User: How can a nanobody grip a largely helical surface where acidic side chains mingle with nonpolar and aromatic ones? The target is a DUF2202 domain-containing protein from Clostridiaceae.

Target: MYGAIRSKLDNDLTLEKMLIYAIEDEYLARTEYELALKSLGDEKPFNSIINSEVHHINWLKELLQKYNIPIPEDRSYEFLKMPSSLDEALEYGIHAEIENIEMYERFLSHSLPEDVQEVFKKLRDSSKGHLLVLKNRKEKI

Starting nanobody: QLQLVESGGGLVQAGGSMRLSCAASRNIARYFFGWHRQAPGKQRELVAKIGEYFTNYADSVKGRFTISRDNTKNTVYLQMNSLKVEDTAVYYCAAWYYRSIEDYWGQGTQVTVSS

Predicted complex (target, then binder):
Amino acid sequence: MYGAIRSKLDNDLTLEKMLIYAIEDEYLARTEYELALKSLGDEKPFNSIINSEVHHINWLKELLQKYNIPIPEDRSYEFLKMPSSLDEALEYGIHAEIENIEMYERFLSHSLPEDVQEVFKKLRDSSKGHLLVLKNRKEKI
Amino acid sequence: QLQLVESGGGLVQAGGSMRLSCAASRNIARYFFGWHRQAPGKQRELVAKIGEYFTNYADSVKGRFTISRDNTKNTVYLQMNSLKVEDTAVYYCAAWYYRSIEDYWGQGTQVTVSS
């Protein structure tokens, strides 16, 4: 279990745990879109979405450092399958963004420092944008 | 735990057709499925896979096999047409959930294609 799916099993969320689950899920997102690009080439929208994932990871690294939490190793490749088609890659991305949004909505229902709350809101809103772009691309197939 | 039971295998003449079924023990929404086969003395190979919105096929079966799903019956199917002796194998249904490392496997059903 890793990232958002791992967080669903945790009934005692702390700030440290939420930051760890968040960066794990952003690692998963970056790797998911890397695998799509590796399989399909420079395919929209994966080529633009992946750029924002680097920024998301960096924002979370800054929070982890600020709160003296060790930055976890990226193990995201252990949990992902290589897509064989555009339709498959889009379906994986849509699931990823839905799970990511649900995770941040749950975290935002907790008491959080203002800087963490601001970052989680930005990440949730970014994932909502990604979800719309992915769904729109799937409709054109 | 998700349990999978294959059925529909048996003996068929070359050129014939057969439909395999994979019954799941619970709701299959959000699961991905694959049919694999293992011929005598060969490695297990993926034949077809299906999500909610995609299907993919091994080149050796394209145009002859069709994977489908009925979420209301919690069942996945493999329609096999224009069968060849080379299609003789034990056919396994497999399922996985999004971003889980755990795969679920059925016990297999034998398909034998005679000339």

Model: It has to cover that surface while replacing the water that polar groups lose. Every structure and outcome here is a prediction from modelled complexes, not a measurement. Numbering is sequential along each chain; mutated residues are the binder's, and their contacts are the target's.

User: What do G51->A and Y53->R do in CDR2?

Model: G51 grazes target E91, while Y53 makes a backbone hydrogen bond with E91 and rests against it and K138. The pair is expected to hurt badly. No reliable complex emerges, so contacts cannot explain why.

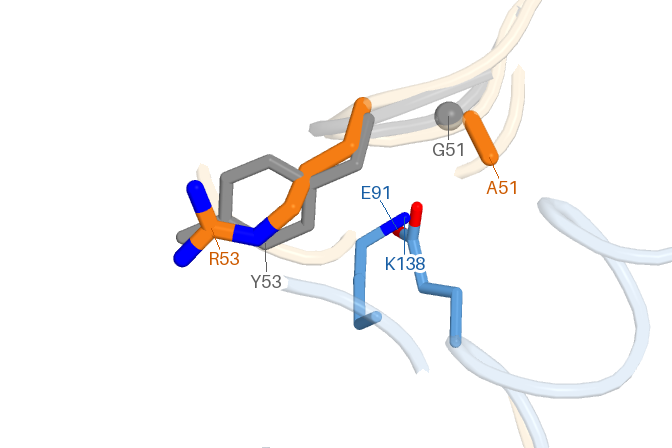
G51->A and Y53->R overlaid on the parent's pose near target E91 and K138, with old side chains gray, new ones orange and target residues blue. Each close-up shows one of several predicted models, with close polar atoms joined by dashes; a bond that most other predictions lack is treated as absent in the text.

User: And G51->R with N56->H?

Model: G51 skims target E91, and N56 hydrogen-bonds to E88. This too is expected to hurt greatly, leaving the pose uncertain. Position 51 may lack room for a side chain, though neither candidate isolates it.

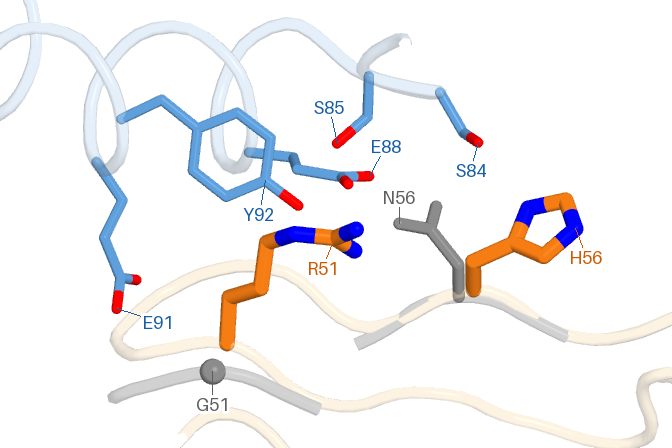
G51->R and N56->H overlaid on the parent's pose near target E88 and E91.

User: What about W96->L and R99->K in CDR3?

Model: W96 lies against target K81; R99 forms salt bridges with D25 and E32 and touches L28, L80 and A96. The candidate is expected to hurt. Leucine still meets K81, but lysine bridges only D25, probably because it cannot span both acids as arginine's broad guanidinium does.

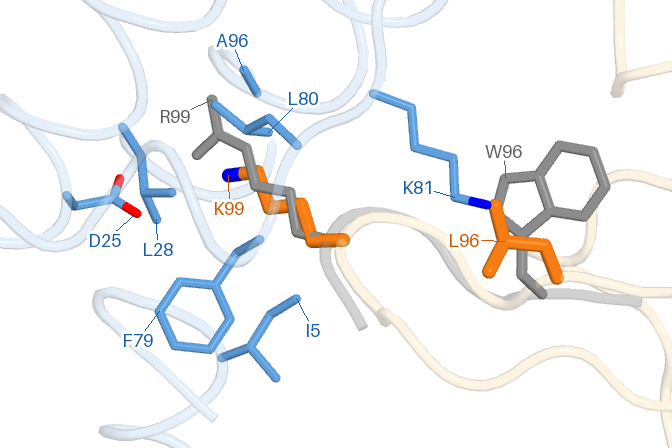
W96->L and R99->K near target D25, L28 and K81.

User: How do Y98->F and I101->R fare?

Model: Y98 sits against target Y92, H95 and A96, hydrogen-bonding to E32 and the backbone of Y92 and A96; I101 touches F79. These mutations are expected to help, and the candidate becomes the parent. Phenylalanine keeps the packing, while arginine adds a salt bridge with E78 despite nearby target R75. Either that bridge or shedding a hydroxyl that is costly to bury could explain the gain.

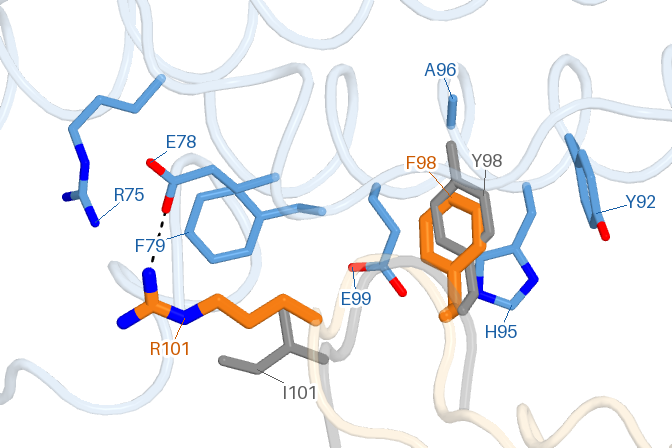
Y98->F and I101->R near target E78, F79, Y92 and H95.

User: Suppose W96->K accompanies R99->Y?

Model: W96 covers target K81, and R99 pairs with D25 and E32. Replacing them is expected to hurt severely. Lysine puts like charge beside K81, tyrosine hydrogen-bonds to E32 without either salt bridge, and binder N56 loses its hydrogen bonds. Poorer charge matching is the likely cause.

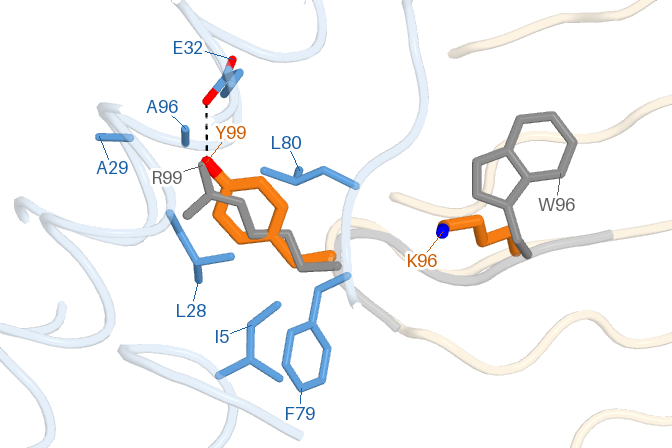
W96->K and R99->Y near target L28, E32 and L80.

User: What of G51->D, F98->Y and R99->F?

Model: G51 borders target E91, F98 meets Y92, H95 and A96, and R99 bridges D25 and E32. The trio is expected to hurt greatly. There is no dependable pose, but adding an acid and removing arginine plausibly suits this acidic surface poorly.

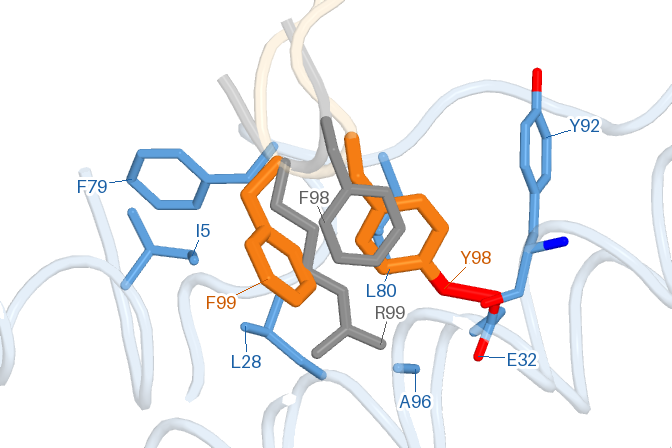
F98->Y and R99->F near target L28, E32 and Y92.

User: And N56->H with R99->K?

Model: In this parent N56 hydrogen-bonds to target S85 and E88, while R99 holds both its acids. The combination is expected to hurt. Histidine rests on S84 without those bonds, and lysine again bridges D25 alone, suggesting that positive charge is not enough.

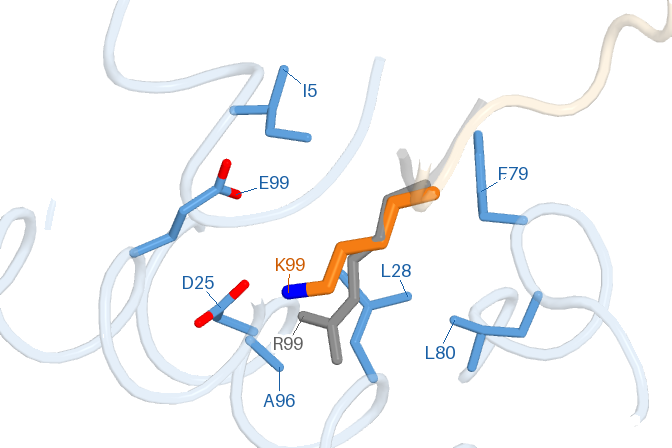
R99->K near target I5, D25 and L28.

User: How about R30->I, F54->N and R101->K?

Model: R30, in CDR1, brushes target H95 and E99; F54 covers D87, E88, E91 and Y92; R101 bridges E78. Together the mutations are expected to hurt substantially. Isoleucine finds no steady partner, lysine loses the bridge, and binder N56 loses its hydrogen bonds. The new asparagine bonds to D87, E91 and K138, perhaps a poor exchange for the ring's broad packing.

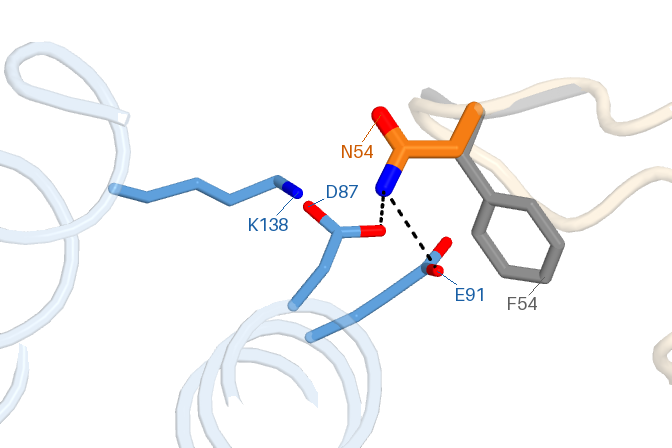
F54->N near target D87, E91 and K138, with the parent overlaid on the new pose.

User: What happens with R30->H and R101->H?

Model: R30 has only glancing contacts, and R101 meets target E78 and F79. The expected effect is neutral, so the parent stays. Binder H30 grazes H95, while binder H101 touches F79 and bonds to E78's backbone. The salt bridge there seems dispensable.

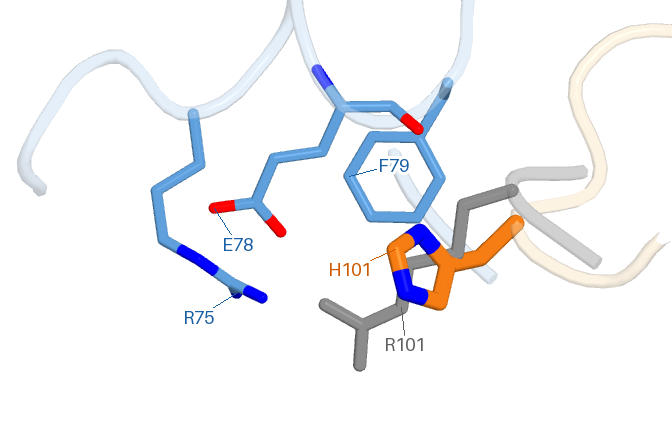
R101->H near target R75, E78 and F79.

User: And K49->N with F54->K?

Model: K49 hydrogen-bonds to target S84 and pairs with E88, which F54 also covers. This candidate is expected to hurt badly. Its pose is unresolved, though removing a salt bridge and a ring from one patch could be responsible.

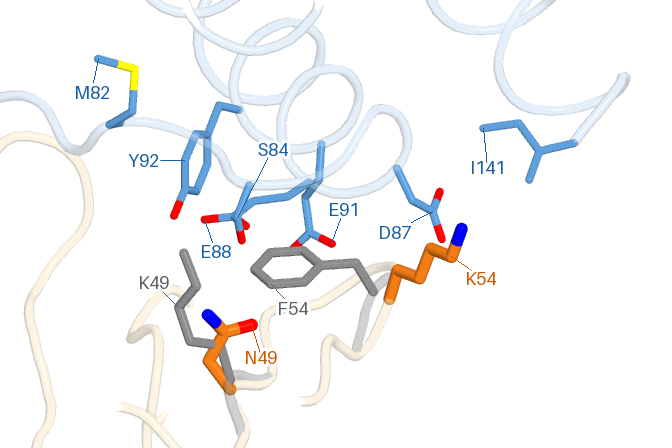
K49->N and F54->K overlaid on the parent's pose near target S84, E88 and E91.

User: What about R30->K and Y53->Q?

Model: R30 hardly reaches the target, and Y53 leans on E91 and K138. The pair is expected to help and is carried forward. Lysine has no lasting contact; glutamine keeps the backbone bond with E91 and the K138 packing. These contacts do not explain the gain.

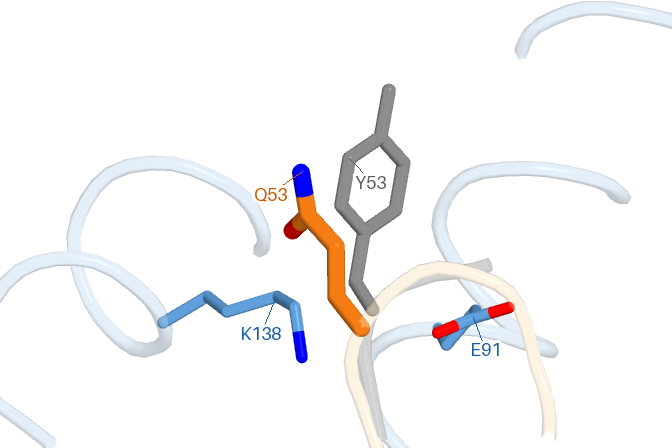
Y53->Q near target E91 and K138.

User: What follows from Q53->Y, F98->Y and R101->I?

Model: Q53 meets target E91 and K138, F98 lies on Y92, H95 and A96, and R101 bridges E78. Restoring the starting residues is expected to hurt greatly. Binder Y53 packs against E91, isoleucine touches only F79, and binder Y98 regains its bond to E32. That hydroxyl may cost more than it returns, but it is not isolated here.

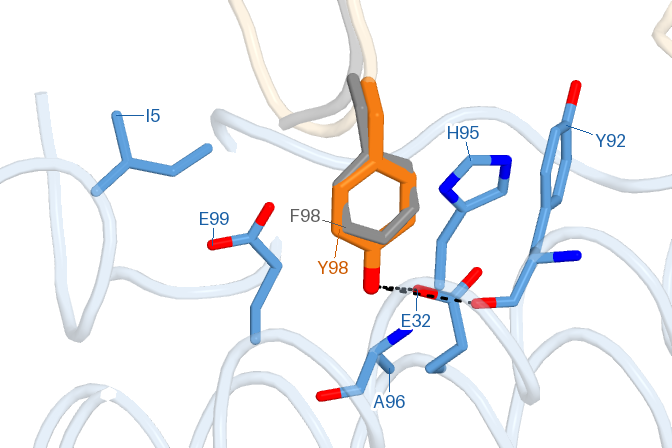
F98->Y near target E32, Y92, H95 and A96.

User: And E52->Y with R101->H?

Model: E52 makes a backbone bond with target E91 despite their like charges; R101 contacts E78 and F79. The change is expected to hurt. Tyrosine keeps the bond and rests on E91, while histidine packs without a salt bridge. Since histidine is tolerated in an earlier candidate, suspicion falls on the tyrosine.

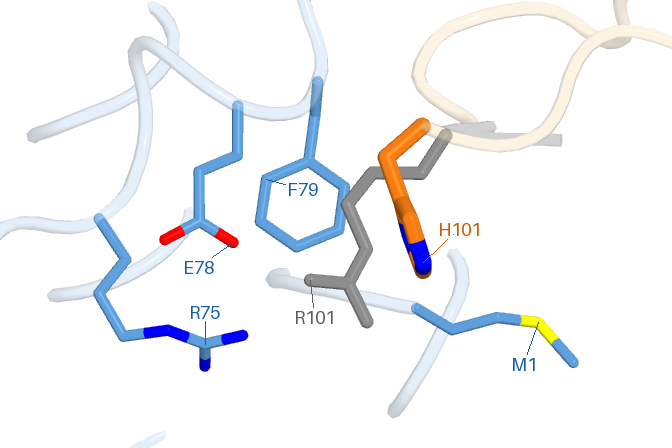
R101->H near target R75, E78 and F79.

User: How do Q53->Y, Y97->E and R101->G fare?

Model: Q53 touches target E91 and K138, Y97 touches I5, and R101 pairs with E78 near R75. This set is expected to help, giving a new parent. Tyrosine packs against both E91 and K138, glutamate has no stable partner, and glycine only skims E78 and F79. Added packing or relief of repulsion from R75 might contribute, but no single mutation can take the credit.

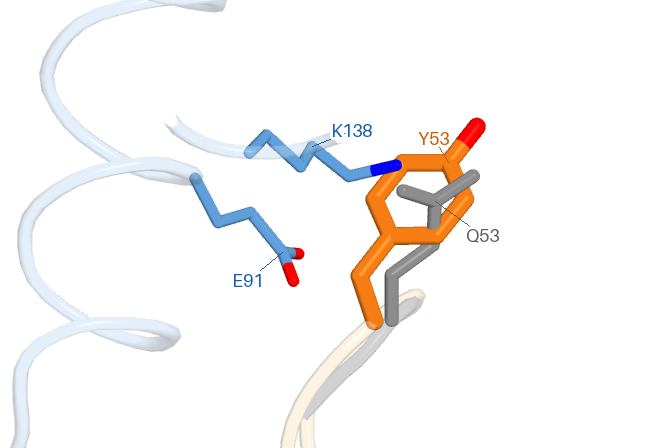
Q53->Y near target E91 and K138.

User: What about N56->R with F98->Y?

Model: N56 touches target S84 and bonds to S85 and E88; F98 covers Y92, H95 and A96. These mutations are expected to hurt severely. Arginine retains only the S84 contact, and binder K49 loses its bonds to M82 and S84. Tyrosine bonds to E32, apparently without offsetting that disrupted network.

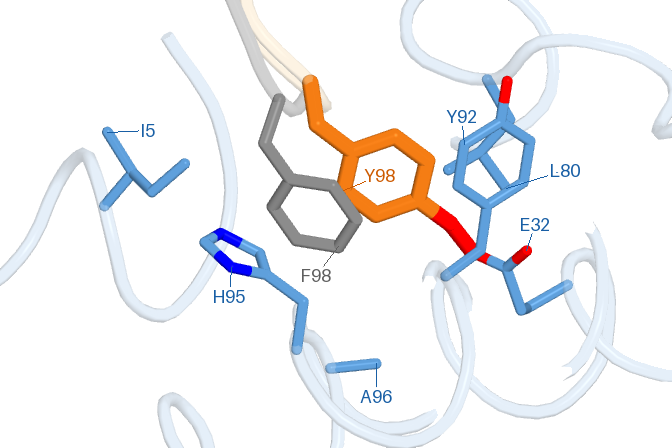
F98->Y near target E32, Y92 and H95.

User: And E52->N, F54->K and N56->Y?

Model: E52 bonds to target E91, F54 spans D87, E88, E91 and Y92, and N56 bonds to S85 and E88. The candidate is expected to hurt greatly. Binder N52 keeps its backbone bond, but lysine sits by like-charged K138, tyrosine meets only S84, and binder Y53 loses E91. CDR2 probably loses much of its grip.

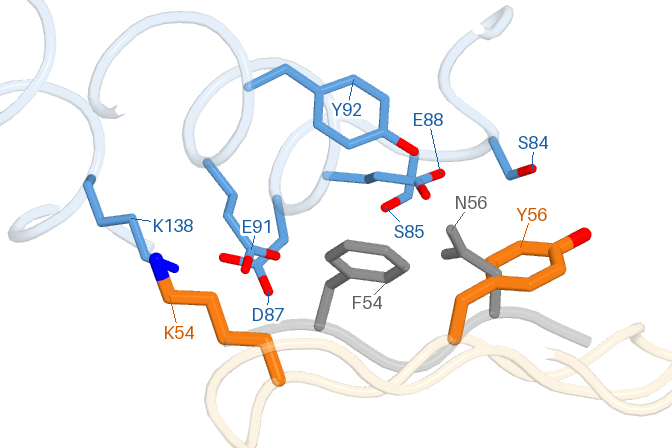
F54->K and N56->Y near target S84, E88, E91 and K138.

User: Which design comes out best?

Model: The one carrying R30->K, Y97->E, Y98->F and I101->G relative to the start. Together they are expected to help greatly, and the interface is confidently modelled.

Final nanobody: QLQLVESGGGLVQAGGSMRLSCAASRNIAKYFFGWHRQAPGKQRELVAKIGEYFTNYADSVKGRFTISRDNTKNTVYLQMNSLKVEDTAVYYCAAWEFRSGEDYWGQGTQVTVSS

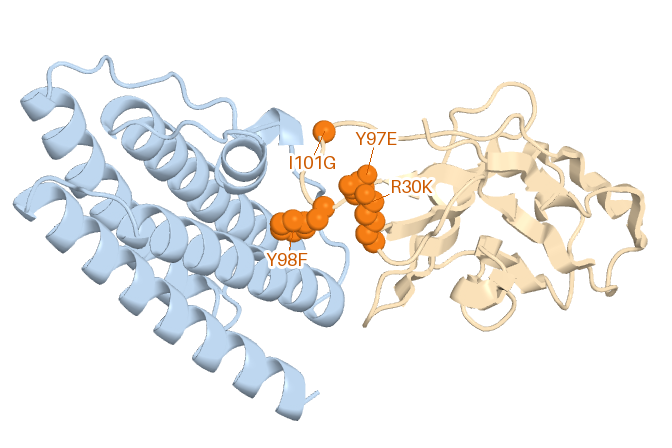
The whole final complex, with the target pale blue, the binder pale orange and side chains differing from the start as orange spheres.

User: What does this target want from a binder?

Model: The predictions favor arginine at binder position 99, bridging target D25 and E32, beside phenylalanine at 98 against Y92, H95 and A96. In CDR2 they favor lysine at 49 and asparagine at 56 for the polar patch around target E88, with an aromatic ring at 54. Binder F32 also rests on target E91 and Y92, while binder W96 and D103 hold target K81, though F32 and D103 go untested.

Binder positions 30 and 101 look more permissive. Because the mutations come in groups, the cautions are inferences: avoid enlarging binder G51, adding a hydroxyl at 98, putting bulk at 56, replacing R99, or placing positive charge beside target K81 or K138.